Scientist: The target is a tRNA-binding domain-containing protein from Protostomia, possibly just one domain of it: MAGDEKRSVDVSLLDIRVGLITEAKKHEDADSLYVEQVDLGEDKPRTVVSGLVKHIPLEQMQNRRAVFLCNLKPAKMRGVLSEAMVMCASTEEKVEILEPPPDAVIGDRVTFEGYPAPDLKTDSDCVAKYKDAAMIIEGKGVVKAPSLKNVQIR

The starting design is a 65-residue minibinder: QSIAEKLVAIYGESFREEAERLESMSEEELYKYLKEDGYNVEEYKEFDSREDIYYRIGPQHLLNQ

Predicted structure:
Amino acid sequence: MAGDEKRSVDVSLLDIRVGLITEAKKHEDADSLYVEQVDLGEDKPRTVVSGLVKHIPLEQMQNRRAVFLCNLKPAKMRGVLSEAMVMCASTEEKVEILEPPPDAVIGDRVTFEGYPAPDLKTDSDCVAKYKDAAMIIEGKGVVKAPSLKNVQIR
Amino acid sequence: QSIAEKLVAIYGESFREEAERLESMSEEELYKYLKEDGYNVEEYKEFDSREDIYYRIGPQHLLNQ
């Protein structure tokens, strides 16, 4: 394919943050899962469930800085709701938690070089958008500003 | 609301084609895709439902393009 200028998926949509695993425990009902409490700089920690038991010893999970995908819809894993995903590099046999740079602070937002932070703005018809995607109320229509066009939504 | 529409609502209209492709897979096709794409297959076995799997893997396509 010539050129990928369209970029069918925009990585700036991902809310990826530095977090701290403050406590990890083996899942009571699953041999391969940890259940983790993660400080992401929010008012309260999130519960995260990850399939890392066979790859990372429990003691290496404790007080561990990592990188988390934060804007996924929560998913249930053996009855526990996982509210984010710890980001890992993996092969067929090995899984490793990605490490933030040493100076990163809990809550720091990961960005992609050449991509800005999420771009929420109104278009020329005052429709609120994220990139080309209108903000909608299902079955009812679009969210709009009363009059302001082509401006950032904060 | 379909799973694809939920994924598009989070990740934008540009994700629609991929979201619809994911939703159209049979379970066998989905498992094969996960394995070939290097996902942690043991973790996949622990999700409560196929819908939960889609919630987890949808965003990762952004990173694998």
């Amino acid at each position: 394919m010539a050129g990928d200028e369209k970029r069918s998926v925009d990585v700036s949509l991902l809310d990826i943050r530095v977090g701290l695993i403050t406590e990890a425990k083996k899942h009571e009902d699953a041999d391969s899962l940890y259940v983790e409490q993660v400080d992401l700089g929010e008012d309260k920690p999130r519960t995260v469930v990850s399939g890392l038991v066979k790859h990372i010893p429990l003691e290496q999970m404790q007080n561990r800085r990592a990188v988390f995908l934060c804007n996924l819809k929560p998913a249930k894993m053996r009855g526990v709701l996982s509210e984010a995903m710890v980001m890992c590099a993996s092969t067929e046999e090995k899984v490793e938690i990605l490490e933030p740079p040493p100076d990163a602070v809990i809550g720091d937002r990961v960005t992609f070089e050449g991509y800005p932070a999420p771009d929420l703005k109104t278009d020329s018809d005052c429709v609120a958008k994220y990139k080309d995607a209108a903000m909608i109320i299902e079955g009812k229509g679009v969210v709009k500003a009363p009059s302001l066009k082509n401006v950032q939504i904060r | 609301q379909s799973i694809a529409e939920k994924l598009v609502a989070i990740y934008g209209e540009s994700f629609r084609e991929e979201a619809e492709r994911l939703e159209s897979m049979s379970e066998e096709e989905l498992y094969k895709y996960l394995k070939e794409d290097g996902y942690n297959v043991e973790e996949y076995k622990e999700f409560d439902s196929r819908e939960d799997i889609y919630y987890r893997i949808g965003p990762q396509h952004l990173l694998n393009q």

Where do they meet?

Colleague: The binder's helix 4 and the following loop lie against the target's G51 and its stretch from A75 to G79. Binder helices 1 and 5 reach the target's K73 and hydrophobic residues including L14. The structures are models, so every effect on binding is a prediction.

Scientist: We always replace binder residues, comparing with the template, the best design so far. Y11, in helix 1, touches the target's L14 and hydrogen-bonds to its N71 backbone. With Y11->L, is predicted binding stronger or weaker?

Colleague: Neither; comparable to before. Leucine makes no lasting target contact, so the tyrosine's interactions seem dispensable here. The template keeps Y11.

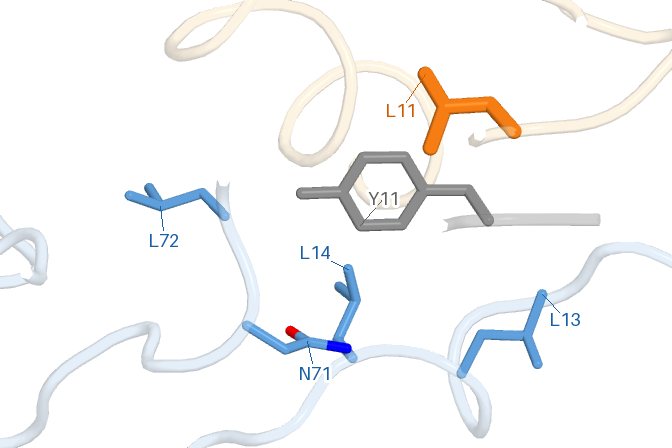
Y11->L near target L13, L14, N71 and L72, with the old side chain gray, the new one orange and target residues blue. Here and below, any dashes link polar atoms that lie close in one sampled model; the text counts only contacts that most of the models share.

Scientist: E46, in helix 4, touches the target's L33 and holds its R78 through a salt bridge and a backbone hydrogen bond. L62, in helix 5, rests against target V9 and L14. Pick the word for predicted binding with E46->K and L62->F: stronger or weaker?

Colleague: Weaker, and the model cannot place the binder reliably. Lysine might repel R78, or phenylalanine might crowd its hydrophobic patch; this pair can't separate the two. Neither stays.

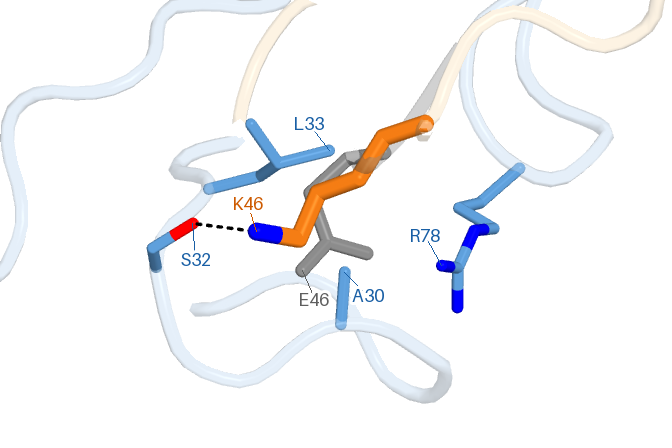
E46->K near target A30, S32, L33 and R78.

Scientist: E42, in helix 4, forms a salt bridge with the target's K54. Does E42->W improve predicted binding?

Colleague: No; it is neither better nor worse. Tryptophan gives up the bridge and only grazes target G51, so its large ring finds little to cover. The template stands.

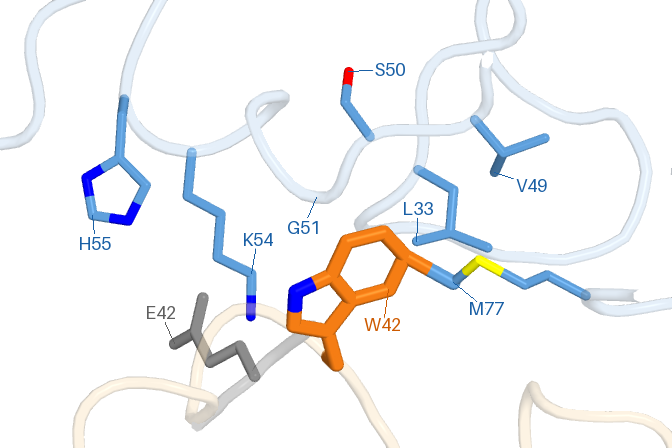
E42->W near target G51, K54, H55 and M77.

Scientist: If E42->K reverses the charge facing target K54, would you expect a stronger or weaker binder?

Colleague: Neither; comparable to before. Lysine has no persistent target partner and isn't kept. Both replacements suggest that this salt bridge contributes little.

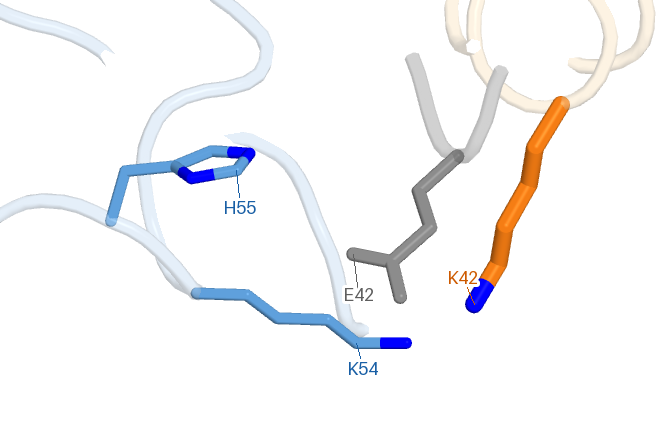
E42->K near target K54 and H55.

Scientist: Q1, at the binder's N terminus, has no regular contact with the target. Is Q1->V predicted to be stronger or weaker?

Colleague: Neither; about equal. Valine also stays clear of the interface, which probably explains it, although binder L62 loses touch with target V9. Q1 remains.

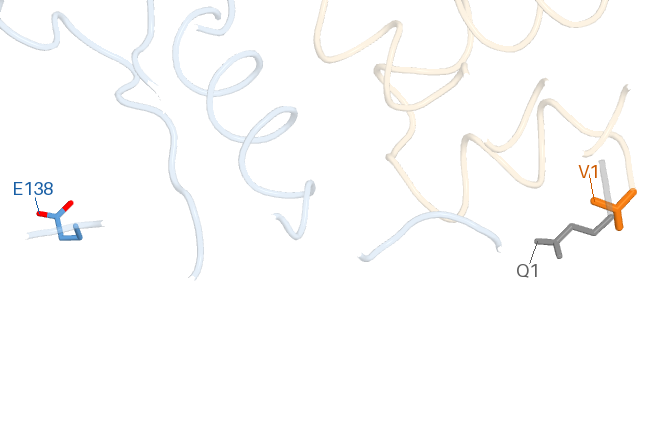
Q1->V with target E138.

Scientist: I10, in helix 1, leans against the target's K73. Does I10->F improve binding in the model?

Colleague: Yes, an improvement, and this becomes the template. The ring only brushes target N71 and K73, but other contacts change. Binder E43 reaches target S50, binder D48 meets target M77, and binder D52 trades its contacts with target K76 for a salt bridge to K73. The benefit may come from how the larger residue seats the binder.

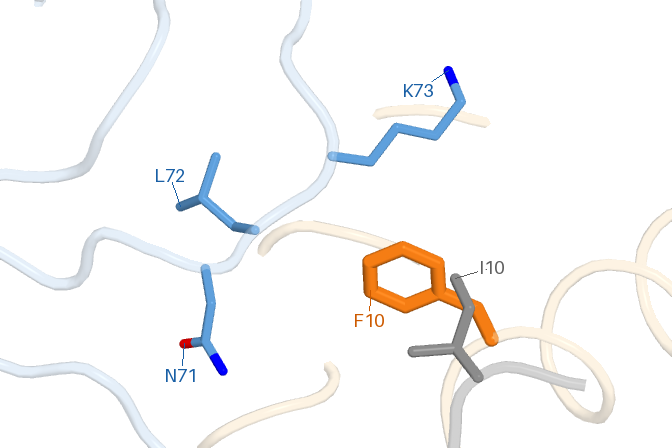
I10->F near target N71, L72 and K73, with the old binder laid onto the new pose.

Scientist: E43, in helix 4, touches target S50, G51 and M77 and hydrogen-bonds to the G51 backbone. Q60, in helix 5, lies against target R154. With E43->M and Q60->M, would you expect stronger or weaker binding?

Colleague: Weaker, and the binder shifts. M43 keeps the same neighbors but loses the hydrogen bond, while M60 moves to target M85 and M87. Either position may prefer a polar side chain. Both replacements are dropped.

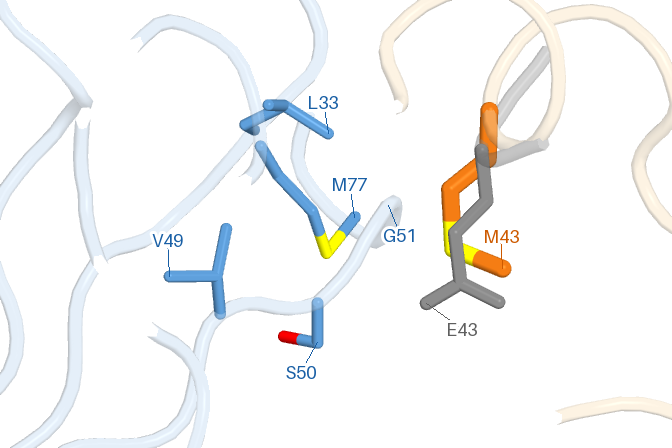
E43->M near target L33, S50, G51 and M77.

Scientist: D48, in the loop after helix 4, touches target K76, M77 and R78, and hydrogen-bonds to the backbone of K76, R78 and G79. N64, in helix 5, has no stable target partner. Is predicted binding stronger or weaker with D48->Y and N64->F?

Colleague: Much weaker, with no dependable binding geometry. A short carboxylate suits a stretch of backbone NH groups, and tyrosine probably can't substitute, though F64 may share the blame. The template is unchanged.

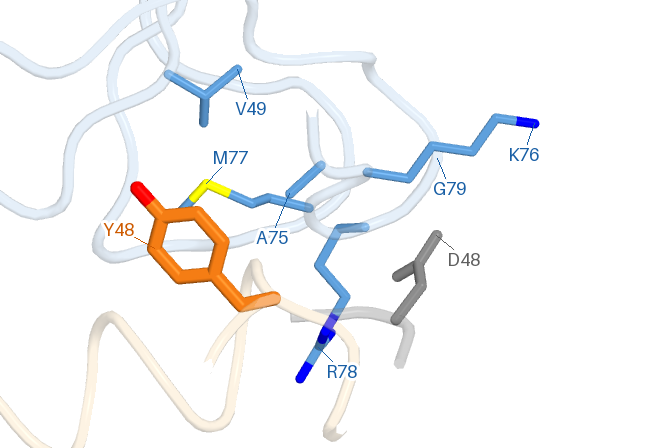
D48->Y laid onto the earlier design's pose, near target K76, M77, R78 and G79.

Scientist: Take that same aspartate with R56, which sits in helix 5 against target L72 and M85. Do D48->R and R56->Y improve predicted binding?

Colleague: No, a large regression, and the binder's placement is uncertain. Arginine removes the carboxylate and brings positive charge near target K76 and R78. That is a plausible cause, but Y56 could also contribute. Neither is kept.

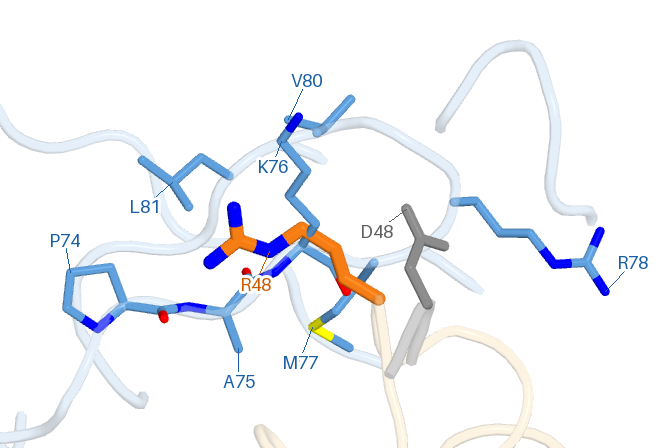
D48->R laid onto the earlier design's pose, near target A75, K76, M77 and R78.

Scientist: In the loop before helix 4, G38 hydrogen-bonds through its backbone to target S90, and Y39 touches target R154. Would G38->P with Y39->D give a stronger or weaker predicted binder?

Colleague: Weaker. Proline just skims S90, aspartate has no lasting contact, and the binder moves, breaking the bridge from its D52 to target K73. Proline's rigidity and missing backbone NH could be responsible, as could losing the aromatic ring. We keep the template.

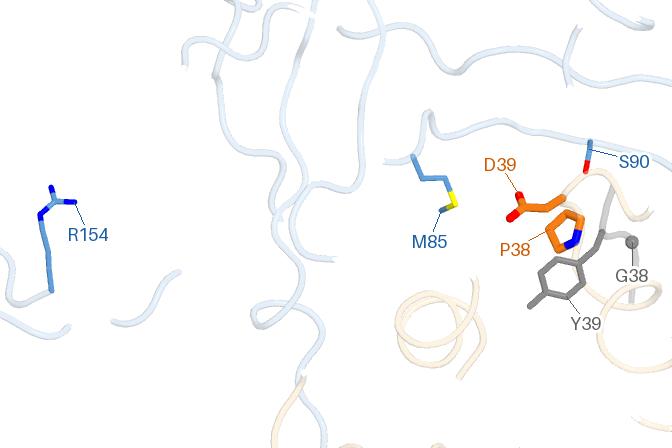
G38->P and Y39->D near target M85, S90 and R154.

Scientist: Return to E46, paired with target R78, and D48, bonded to the target backbone from K76 to G79. With E46->V and D48->N, which word fits the prediction: stronger or weaker?

Colleague: Far weaker, with no trustworthy placement, so both are discarded. Asparagine is about aspartate's size but neutral, which hints that charge matters at 48. Still, valine is a poor helix former and removes another negative charge, so the cause isn't isolated.

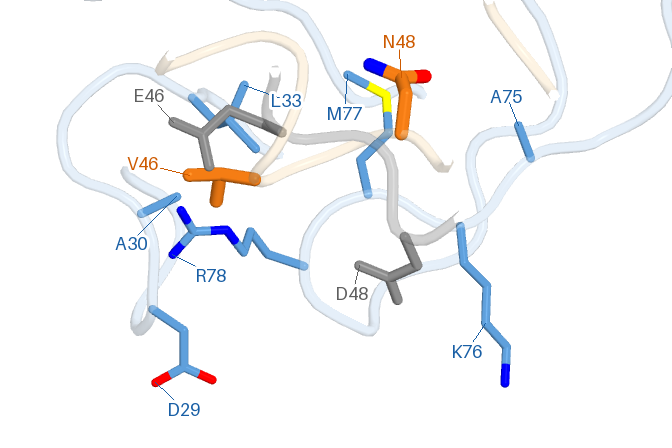
E46->V and D48->N laid onto the earlier design's pose, near target L33, K76, M77 and R78.

Scientist: P59, in helix 5, touches target L69. Is P59->Y a predicted improvement?

Colleague: Yes, and it becomes the template. Tyrosine spreads across target L14, L69 and L72 and hydrogen-bonds to the backbone of N71 and L72. Binder N64 also gains a hydrogen bond to target Q152. Covering the leucines likely helps, and removing proline may steady the helix.

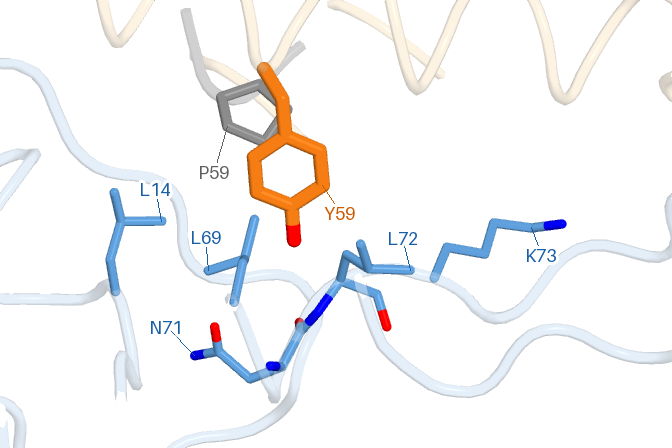
P59->Y near target L14, L69, N71 and L72.

Scientist: Y59 now has those leucine contacts and backbone bonds, while E46 touches target A30 and L33 and retains its salt bridge and backbone bond to R78. With E46->A and Y59->V, would you expect stronger or weaker binding?

Colleague: Stronger, and both enter the template. Alanine touches target L33 and M77 and preserves the backbone bond to R78. Valine still reaches the leucines. Neither replacement can be credited alone, but the salt bridge and the tyrosine's hydrogen bonds appear unnecessary in this combination.

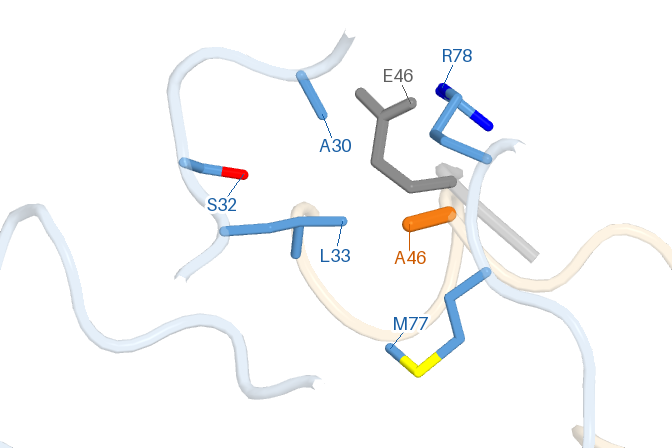
E46->A near target A30, L33, M77 and R78.

Scientist: S26, in a binder loop, makes no sustained target contact. Is S26->N stronger or weaker in the prediction?

Colleague: Neither; about equal, as suits a mild polar exchange away from the interface. Asparagine finds no partner either, and S26 stays.

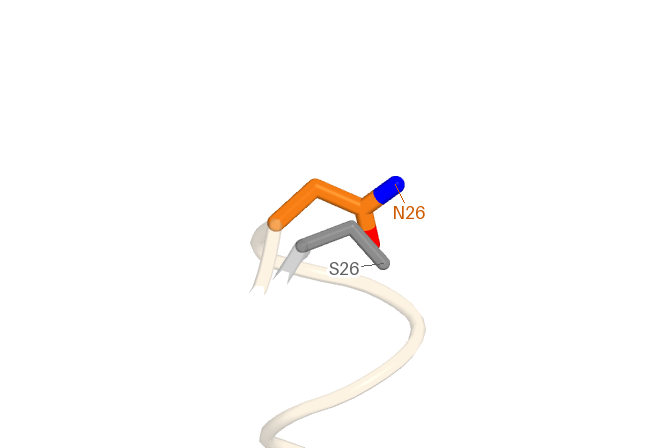
S26->N, with no target residue close enough to draw.

Scientist: D52, in helix 5, now touches only target A75. Does D52->L improve predicted binding?

Colleague: No, a large regression, so D52 stays. Leucine still touches A75. Binder F10 loses target L72, while binder E51 and R56 gain contacts with target K73 and M85, respectively. These changes don't explain so large a drop. Perhaps the negative charge matters near the target's lysines.

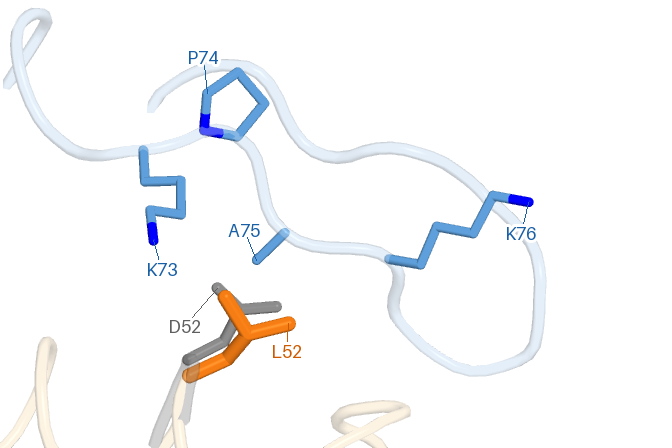
D52->L near target K73, P74, A75 and K76.

Scientist: S14, in helix 2, has no consistent target contact, and loop residue N40 hydrogen-bonds to the target's G51 backbone. With S14->N and N40->D, is predicted binding stronger or weaker?

Colleague: Weaker, and neither is kept. N14 grazes target V9, while D40 loses the hydrogen bond and only brushes target G51 and R154. Asparagine's side chain can donate a hydrogen bond and aspartate's cannot, which may explain it, though N14 could matter too.

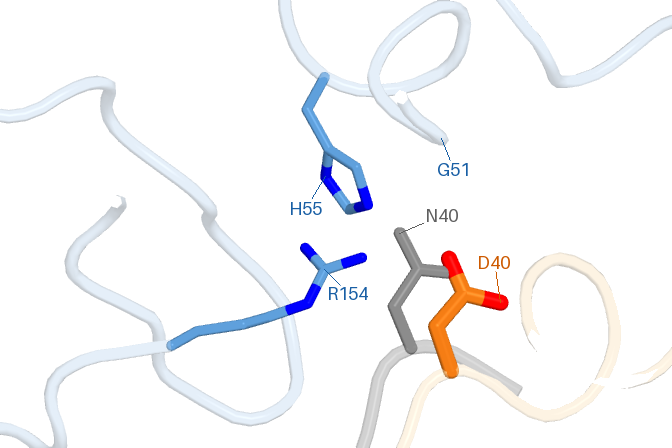
N40->D near target G51, H55 and R154.

Scientist: Which design is best overall?

Colleague: The one carrying I10->F, E46->A and P59->V, the last by way of tyrosine. Its modeled interface is confident, and it is predicted to bind far better than the start: QSIAEKLVAFYGESFREEAERLESMSEEELYKYLKEDGYNVEEYKAFDSREDIYYRIGVQHLLNQ

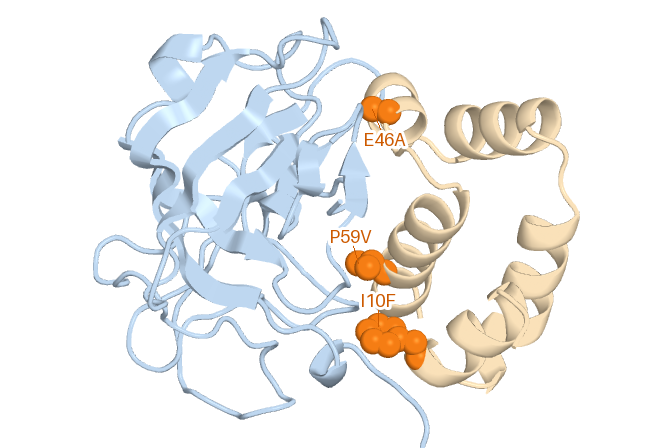
The final complex, with the target pale blue, the binder pale orange and side chains that differ from the start as orange spheres.

Scientist: What does this target want from a binder?

Colleague: The predictions favor hydrophobic cover over the target's L13, L14, L69 and L72, supplied by binder F10, V59, L62 and L63. They also favor hydrogen bonds to the target's backbone: binder N40 and E43 to G51, and binder D48 to K76, R78 and G79. Small A46 fits beside target L33 and M77, aromatic F47 rests on target A75 and M77, and polar Q60 and N64 engage the target's C-terminal end. Binder positions 1, 26 and 42 look tolerant.

Avoid leucine in place of D52, and keep D48, since every design replacing it is predicted to bind far worse, though each carries a second replacement. Paired evidence also cautions against changing binder G38, Y39 and N40, or putting methionine at 43 and 60.